# Redesigning an antibody Fv against a sensory rhodopsin transducer

Target, the sensory rhodopsin transducer from Thermotogales: MNGARKWFFPDGYIPNGKRGYLVSHESLCIMNTGDETAKIRITFLFEDSKPVVHEVEISPMKSLHLRLDKLGIPKCKPYSIMAESNVPVVMQLSRLDVGKNHYTLMTTIGYWEE

Starting Fv, numbered sequentially along each chain: VH: QVQLQESGPGLVKPSETLSLTCTVSGFSIRRYFLHWVRQAPGKGLEWLGVIFLSGSTDYNTPFTSRLTISVDTSKNQFSLKLSSVTAADTAVYYCARQKGSSIAHWGQGTLVTVSS VL: EIVLTQSPDFQSVTPKEKVTITCRASQSVSNHLHWYQQKPDQSPKLLIKHASTLLSGIPSRFSGSGSGTDFTLTINSLEAEDAATYYCQQSKSFRATFGQGTKLEIK

Backbone model:
């Protein structure tokens, strides 16, 4: 019974910079410690366009590190994430933002509701 | 005890809106993905749609322009509206609750006949 | 859309015999396939989840197997009460689909 069914990340952003072999990206990290498969509907909310929906599954006692930059989400465009799961899970968002004059790693646990 | 019960008119005229309510007990509708499924007489099961925790929905493609699924959390109920019905919409309508990945708990079903 | 095709559509069967029903998916659903039994004038009843996991209270003569696109429901020693229509259903997508059904009748 770890985690929650609803998760929110208000500040999503996929940077496009590179620094050597490092490529800017954003990952949604999801942990399922339950005994049932988690089916998760992930809604991306934008300032000026319609929401985009993705679906993922995570088996019992498994982790998923979802690269948002590989889902066709527009780079360099702010978004928010709302995620809904059929069973409780734990979620974290991480962002690597690298370029010529910066090297920034950010991570946050999500806001959640029961 | 998990229970789901469909209710609504058994007869609907062509071109009108079919409206059904599912009343549930033994669980909170806020915590589960909820489904509507129908079955025309002598035919197989046809999935209509699902409503998620936020109230957002996903509908079977042929129904996207005619179907509305909604919840009333204060009454622990969710509902189905299907507009512009024809005889092809005559079916037993089931509400159901998802558990894990499967549609595990079903109402008893209610027959809706579309006829003049 | 993920299409599920069952075989056979109908089978007349003798008690105590083994019955096999197949379900083929138009694309891989991994193990996200479930089996239901529906008796006349009743709601569907979930028998098997995730291809092979038998639900509590379901007789052990029922079993399921398969993954990907090809799945099988087996009734190892048919009893008269097993006369029903059986459906497969995929949950790989939130847009669920059902097979067309397999009706079993007693000879």
């Amino acid at each position: 019974m770890n985690g929650a069914r609803k998760w929110f990340f208000p500040d999503g952003y996929i940077p496009n910079g590179k620094r050597g072999y490092l490529v800017s990206h954003e990952s949604l990290c999801i942990m399922n410690t339950g005994d049932e498969t988690a089916k998760i509907r992930i809604t991306f909310l934008f300032e000026d366009s319609k929401p985009v929906v993705h679906e993922v599954e995570i088996s019992p006692m498994k982790s998923l590190h979802l690269r948002l930059d590989k889902l066709g989400i527009p780079k360099c465009k702010p978004y928010s994430i709302m995620a809904e799961s059929n069973v409780p899970v734990v979620m974290q968002l991480s962002r690597l933002d690298v370029g010529k004059n910066h090297y920034t790693l950010m991570t946050t646990i999500g806001y959640w509701e029961e | 005890q998990v229970q789901l019960q469909e209710s609504g008119p058994g007869l609907v005229k062509p071109s009108e809106t079919l409206s059904l309510t599912c009343t549930v007990s033994g669980f909170s509708i806020r915590r589960y993905f909820l489904h509507w499924v129908r079955q025309a007489p002598g035919k197989g099961l046809e999935w209509l749609g699902v409503i998620f925790l936020s109230g957002s929905t996903d509908y079977n493609t042929p129904f996207t322009s005619r179907l509305t699924i909604s919840v009333d959390t204060s009454k622990n109920q969710f509902s189905l509206k299907l507009s512009s019905v024809t005889a092809a919409d005559t079916a037993v309508y089931y509400c159901a609750r998802q558990k894990g990945s499967s549609i595990a708990h079903w109402g008893q079903g209610t027959l809706v006949t579309v006829s003049s | 859309e993920i299409v599920l095709t069952q075989s056979p559509d109908f089978q007349s069967v003798t008690p105590k015999e083994k019955v096999t029903i197949t379900c083929r998916a138009s694309q891989s659903v991994s193990n996200h396939l479930h089996w239901y039994q529906q008796k006349p004038d009743q709601s569907p009843k979930l028998l098997i989840k995730h291809a092979s996991t038998l639900l509590s209270g379901i007789p052990s003569r029922f079993s399921g197997s398969g993954s990907g696109t090809d799945f099988t429901l087996t009734i190892n020693s048919l009893e008269a009460e097993d006369a029903a229509t059986y459906y497969c259903q995929q949950s790989k997508s939130f847009r669920a689909t059902f097979g067309q059904g397999t009706k079993l009748e007693i000879k």

All structures here, and all verdicts on whether a change strengthens, weakens or maintains binding, are computed rather than measured.

## Design 1

Heavy R30Y and F52K together are predicted to be very harmful. In the starting Fv, heavy F52 lies against target R41, while heavy R30 has no stable partner. The variant cannot be placed reliably on the target, so its contacts are unknown, though a lysine facing that arginine could be repelled. The starting Fv remains the parent.

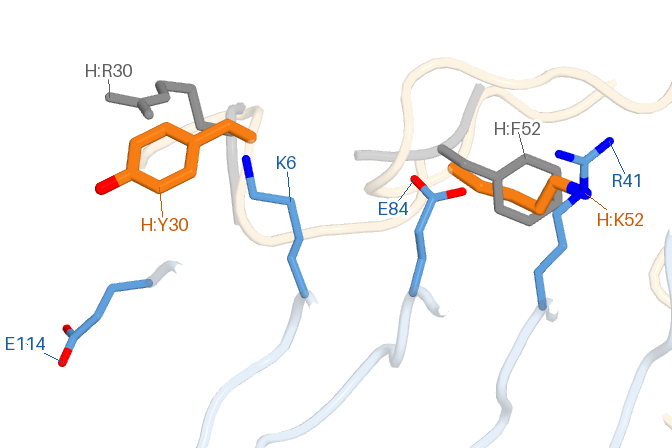
Heavy F52K and R30Y overlaid on the parent's pose near target K6, R41, E84 and E114, with old side chains gray, new ones orange and target residues blue. In every panel, a dashed line is a polar contact in that particular model; the text follows the consensus of the predictions, so the two can differ.

## Design 2

With heavy G100K and light S91W, predicted affinity is higher. Heavy K100 keeps the glycine's backbone hydrogen bond to target N86, adds a salt bridge to target D35 and rests against target E36 and V87. Light W91 trades the serine's backbone bond to target K39 for packing against target K39 and N86. Nearby, heavy S101 gains hydrogen bonds to target E36.

A positive charge plausibly suits this acidic loop, and a broad ring can cover a lysine's hydrocarbon stem, so either change could be responsible. This design becomes the parent.

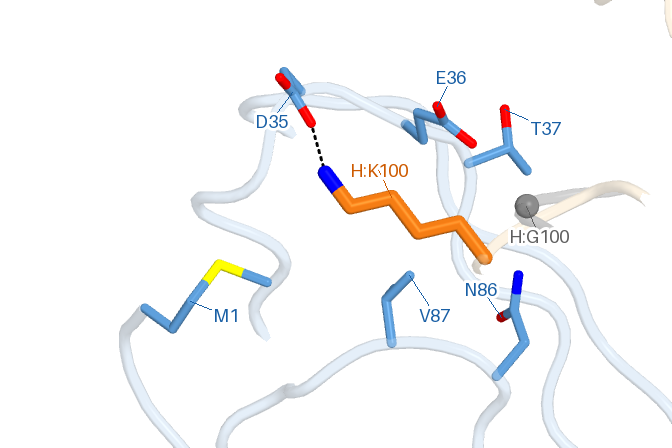
Heavy G100K beside target D35, E36, N86 and V87.

## Design 3

Heavy F33L and K100G with light W91G are strongly disfavored by the calculation. No dependable binding geometry emerges. The changes remove the heavy F33 ring from target E84, S85 and N86, the lysine from target D35, and the tryptophan from target K39. All three parent residues meet target N86, so that loop probably loses much of its support. The parent stays.

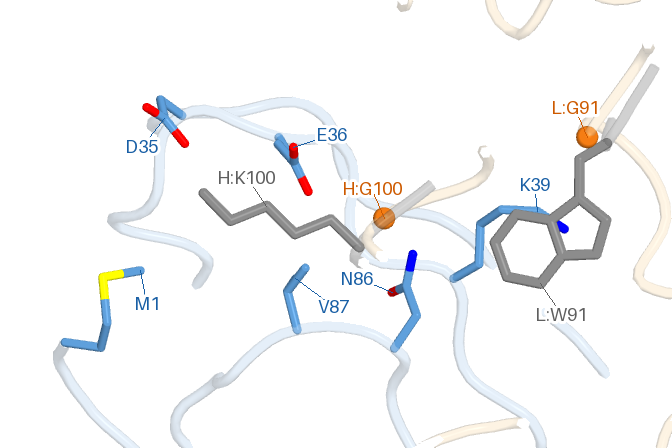
Heavy K100G and light W91G near target D35, E36, K39 and N86.

## Design 4

Heavy R31S, S54L and S56T are predicted to stabilize the complex. Heavy R31 touches target E114 but sits near the like charge of target R5; serine removes that charge and forms a backbone hydrogen bond to the target arginine. Heavy L54 gives up the serine's side-chain bond to target E84, keeps the backbone bond, and extends its packing from target M82 to K6, F8 and E84. Heavy T56 bonds to target E84 as well as R41.

The leucine appears to cover a nonpolar patch on the target's strands while the threonine takes over its predecessor's polar role. All three changes pass into the new parent.

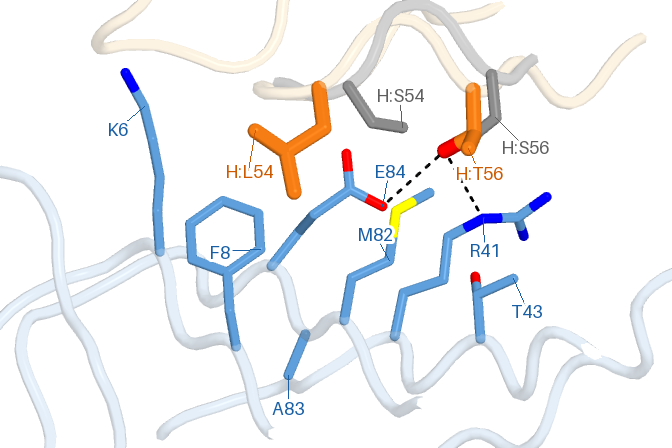
Heavy S54L and S56T among target K6, F8, R41, M82 and E84.

## Design 5

The calculation favors heavy R30T and Y32H combined with light H32S. Heavy T30 retains the backbone hydrogen bond to target K6 and adds one through its side chain. Heavy H32, like the tyrosine, only grazes target R5. Light S32 loses the histidine's contacts with target T37 and E57.

A neutral hydroxyl may suit target K6 better than an arginine does, but the contacts suggest no benefit from the other two changes. The whole set is carried forward as the parent.

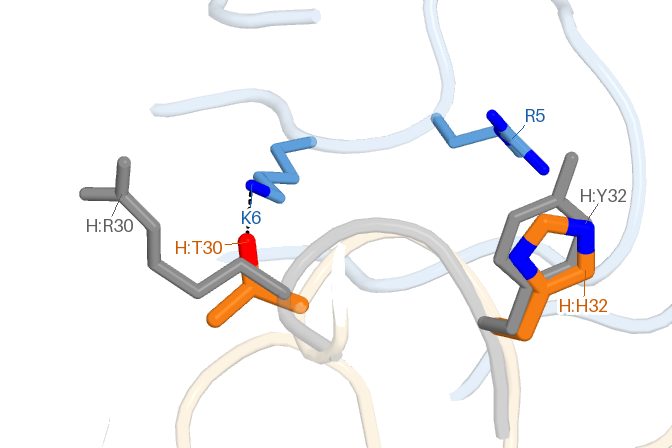
Heavy R30T and Y32H beside target R5 and K6.

## Design 6

Heavy G55K and D58N with light K92I give much lower predicted affinity. Heavy K55 finds no lasting partner. Heavy N58 hydrogen-bonds to target R41 and E55, easing a like-charge pairing with the glutamate but sacrificing the salt bridge to the arginine. Light I92 loses both a salt bridge to target E57 and a backbone bond to target K39.

The lost charge pairs are a likely cost, and the loop may also need glycine's flexibility. Design 5 remains the parent.

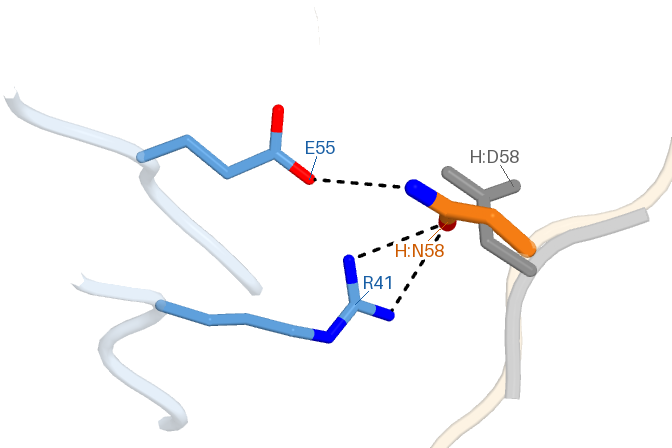
Heavy D58N with target R41 and E55.

## Design 7

Heavy S31N and L54R are predicted to destabilize the complex severely. Heavy N31 keeps the backbone bond to target R5 and adds a hydrogen bond to target K6. Heavy R54 reaches a salt bridge with target E113, but leaves target F8 and brings positive charge close to target K6. Heavy T56 also loses its bond to target E84. The new polar contacts apparently cannot repay the disturbance of the nonpolar patch, and neither change is kept.

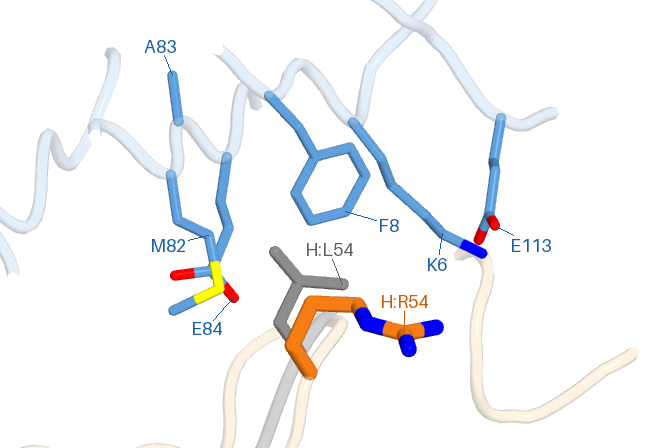
Heavy L54R near target K6, F8, M82, E84 and E113.

## Design 8

Predicted affinity falls sharply with heavy T30Y, G55H and Q98Y. In the parent, heavy T30 bonds to target K6, while heavy G55 and Q98 only brush target E84 and N86, respectively. The variant has no trustworthy placement, so crowding by the three new rings is only a guess. The parent is unchanged.

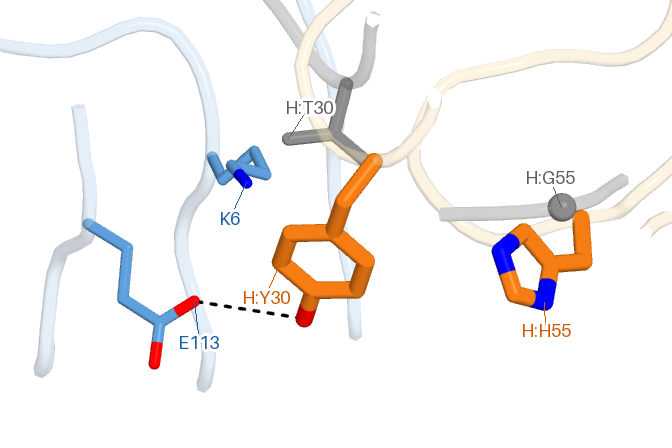
Heavy T30Y and G55H near target K6 and E113.

## Design 9

Heavy H32Y and F52Y with light W91S are predicted to be harmful. Heavy position 32 stays marginal, and heavy Y52 keeps the contact with target R41 while also reaching target E84. Light S91 retains a backbone bond to target K39 but loses the tryptophan's packing against target K39 and N86. That loss is the most visible explanation, although the added hydroxyl on heavy Y52 could carry its own cost. The changes are dropped.

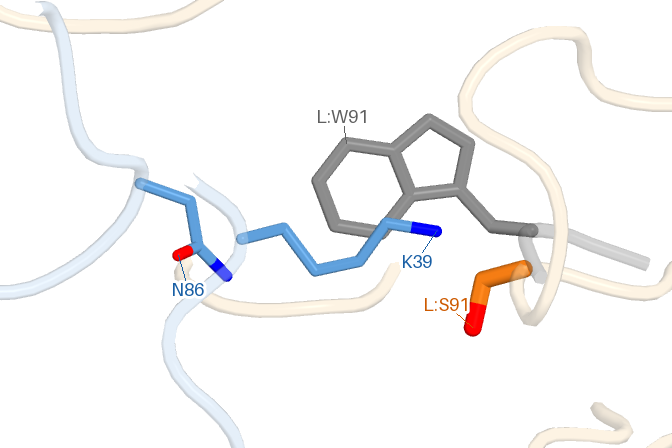
Light W91S beside target K39 and N86.

## Design 10

The calculation strongly disfavors heavy F33S and T57Q with light K92Q. Heavy S33 is too small to reproduce the ring's contact with target S85 and N86. Heavy Q57 preserves the backbone bond to target R41. Light Q92 holds target E57 by a neutral hydrogen bond in place of a salt bridge, and the bridge from heavy K100 to target D35 disappears too. Thinner packing and weaker charge pairing probably both matter. The parent stands.

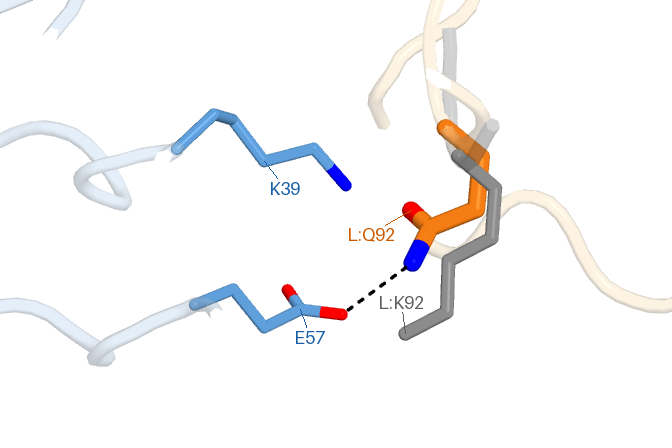
Light K92Q with target K39 and E57.

## Design 11

For heavy H32E, L53D and S101H, predicted affinity is far lower. Heavy E32 remains peripheral. Heavy D53 gains a salt bridge to target R5 but puts a negative charge beside target E84, where the leucine packs in the parent. Heavy H101 exchanges hydrogen bonds to target E36 for bonds to target T37 and N86, and heavy K100 loses its bridge to target D35.

With opposite target charges on either side, heavy position 53 may be best left uncharged. None of the changes is retained.

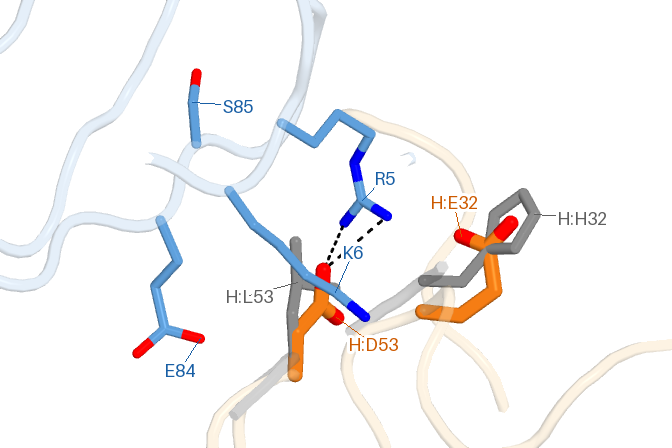
Heavy L53D and H32E near target R5, K6, E84 and S85.

## Design 12

Heavy L54S and K100G with light W91S, all returns to starting residues, are predicted to be very harmful. Their backbone bonds to target E84, N86 and K39 survive, and heavy S54 regains its side-chain bond to target E84. Gone are the salt bridge to target D35 and most of the packing by these positions, including that against target F8, V87 and K39. The backbone bonds seem insufficient to make up for the larger side chains. Design 5 continues as the parent.

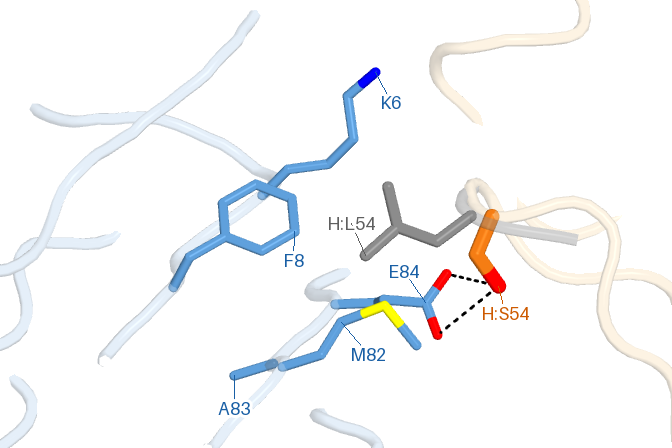
Heavy L54S among target K6, F8, M82 and E84.

## Design 13

Heavy L54S, T56S and K100G are predicted to destabilize the complex greatly. Heavy S54 again leaves target K6 and F8 uncovered, heavy S56 loses the threonine's bonds to target R41 and E84, and heavy G100 cannot pair with target D35. Light W91 is present this time, so it evidently cannot offset these heavy-chain losses. The parent is kept.

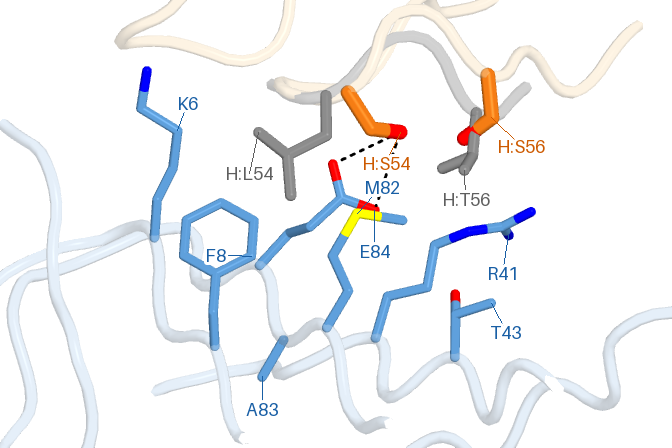
Heavy L54S and T56S near target K6, F8, R41, M82 and E84.

## Design 14

Heavy Q98H and S101Y with light F94Y are heavily disfavored by the calculation. Heavy H98 loses a faint contact with target N86. Heavy Y101 forfeits the serine's hydrogen bonds to target E36, and light H50 stops packing against that glutamate. Light Y94 bonds to the backbone of target K39 and I40 but no longer lies against target R41. A looser hold on target E36 and R41 may outweigh the new bonds. The parent stays.

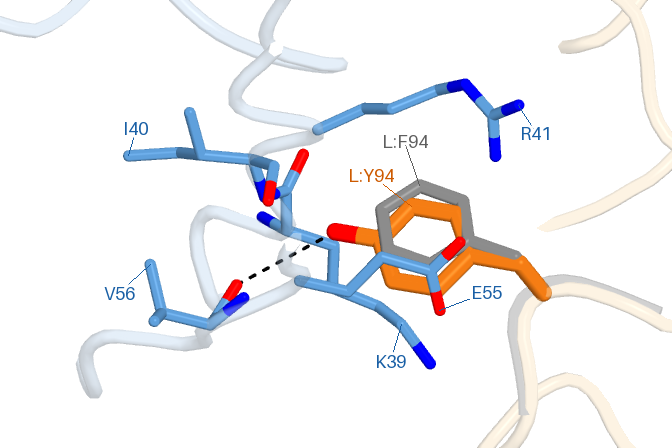
Light F94Y beside target K39, I40, R41 and E55.

## Design 15

Heavy D58G with light H50Y lowers predicted affinity. Glycine removes the salt bridge to target R41, along with the unfavorable proximity to target E55. Light Y50 engages target E36 much as the histidine does, although the side-chain bond from heavy S101 shifts from target E36 to N86. The missing bridge is a plausible cause, but it is not tested alone. Both changes are discarded.

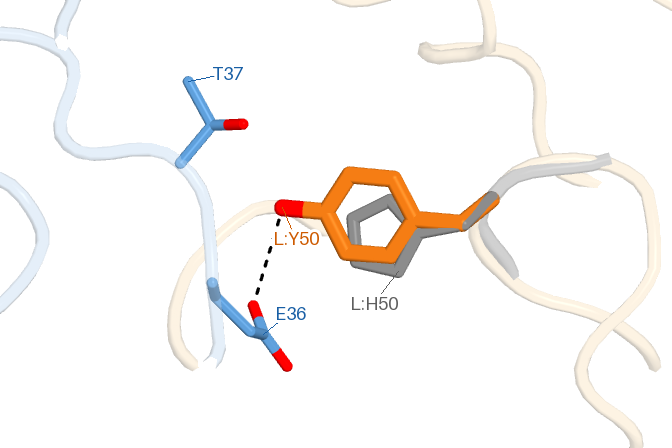
Light H50Y with target E36 and T37.

## Design 16

A large drop in predicted affinity follows heavy S31Y and F33P with light S93Y. Neither tyrosine adds a contact: heavy Y31 keeps the backbone bond to target R5, and light Y93 still only skims target K39. Heavy P33 loses touch with target S85 and N86, and heavy K100 no longer pairs with target D35. As in design 10, removing the ring may loosen the hold on these loops, and proline could also distort the binder's backbone. The parent is unchanged.

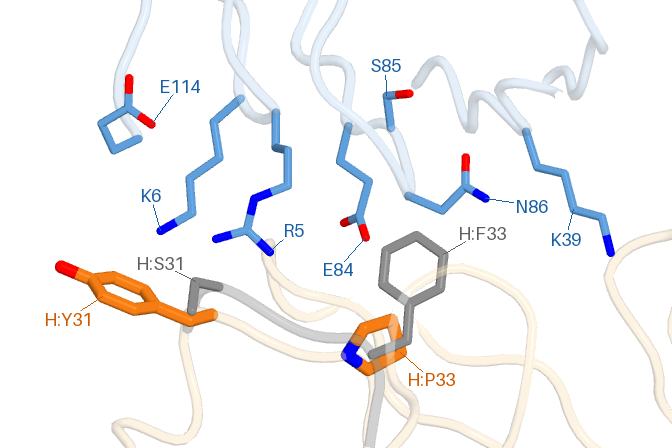
Heavy S31Y and F33P near target R5, K6, E84, S85 and N86.

## Design 17

Heavy S31R, F33P and L53Y are predicted to be highly harmful. The modelled arrangement is too uncertain to yield new contacts. Judging from the parent, the changes could restore repulsion with target R5, uncover target S85 and N86, and crowd the leucine's place between target R5, K6 and E84. None is carried forward.

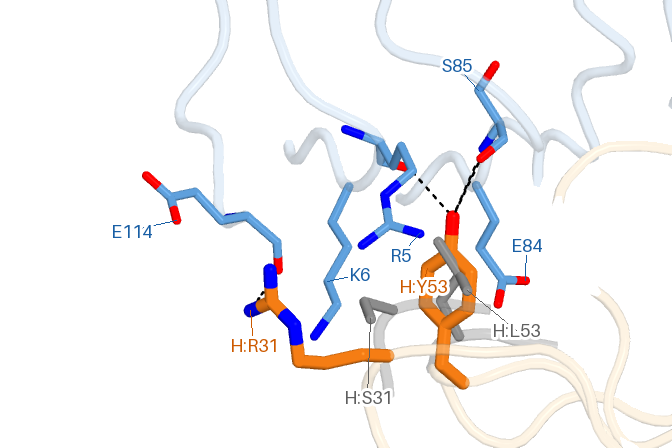
Heavy L53Y and S31R near target R5, K6, E84 and E114.

## The final design and what the target wants

Design 5 is the best overall, with much higher predicted affinity than the starting Fv. It carries heavy R30T, R31S, Y32H, S54L, S56T and G100K, and light H32S and S91W.

Final sequence: VH: QVQLQESGPGLVKPSETLSLTCTVSGFSITSHFLHWVRQAPGKGLEWLGVIFLLGTTDYNTPFTSRLTISVDTSKNQFSLKLSSVTAADTAVYYCARQKKSSIAHWGQGTLVTVSS VL: EIVLTQSPDFQSVTPKEKVTITCRASQSVSNSLHWYQQKPDQSPKLLIKHASTLLSGIPSRFSGSGSGTDFTLTINSLEAEDAATYYCQQWKSFRATFGQGTKLEIK

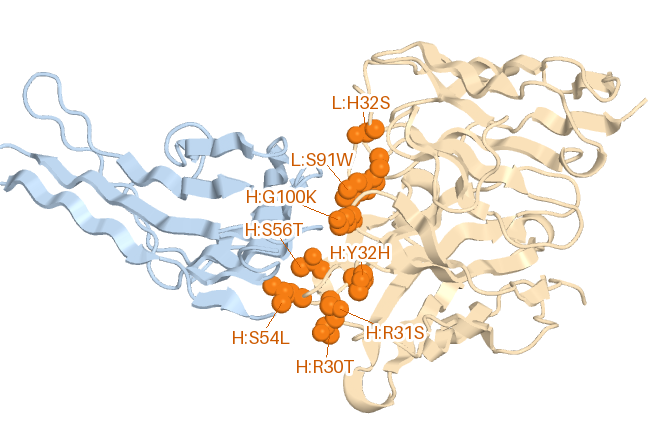
The final complex, with the target pale blue, the binder pale orange and side chains that differ from the start as orange spheres.

Because the changes come in groups, preferences at single positions are inferences. On the target's strands, the predictions favor leucine at heavy 54 over target F8 and M82, and leucine at heavy 53 between target R5 and E84. They favor aromatic rings at heavy 33 and light 91 around target N86, and phenylalanines at heavy 52 and light 94 against target R41.

Around this packing, the favored designs match charges: heavy K100 with target D35, heavy D58 with target R41, and light K92 with target E57. Small hydroxyl residues at heavy 30, 31, 56 and 101 supply backbone or side-chain hydrogen bonds to target K6, R5, R41, E84 and E36, the last also held by light K49 and H50.

The predictions argue against placing like charges near target R5, K6 or E84, shrinking the packing residues, neutralizing the salt bridges, or putting rings in place of the small hydroxyl residues. They favor keeping this packing and charge pairing intact over trading either for a new polar contact.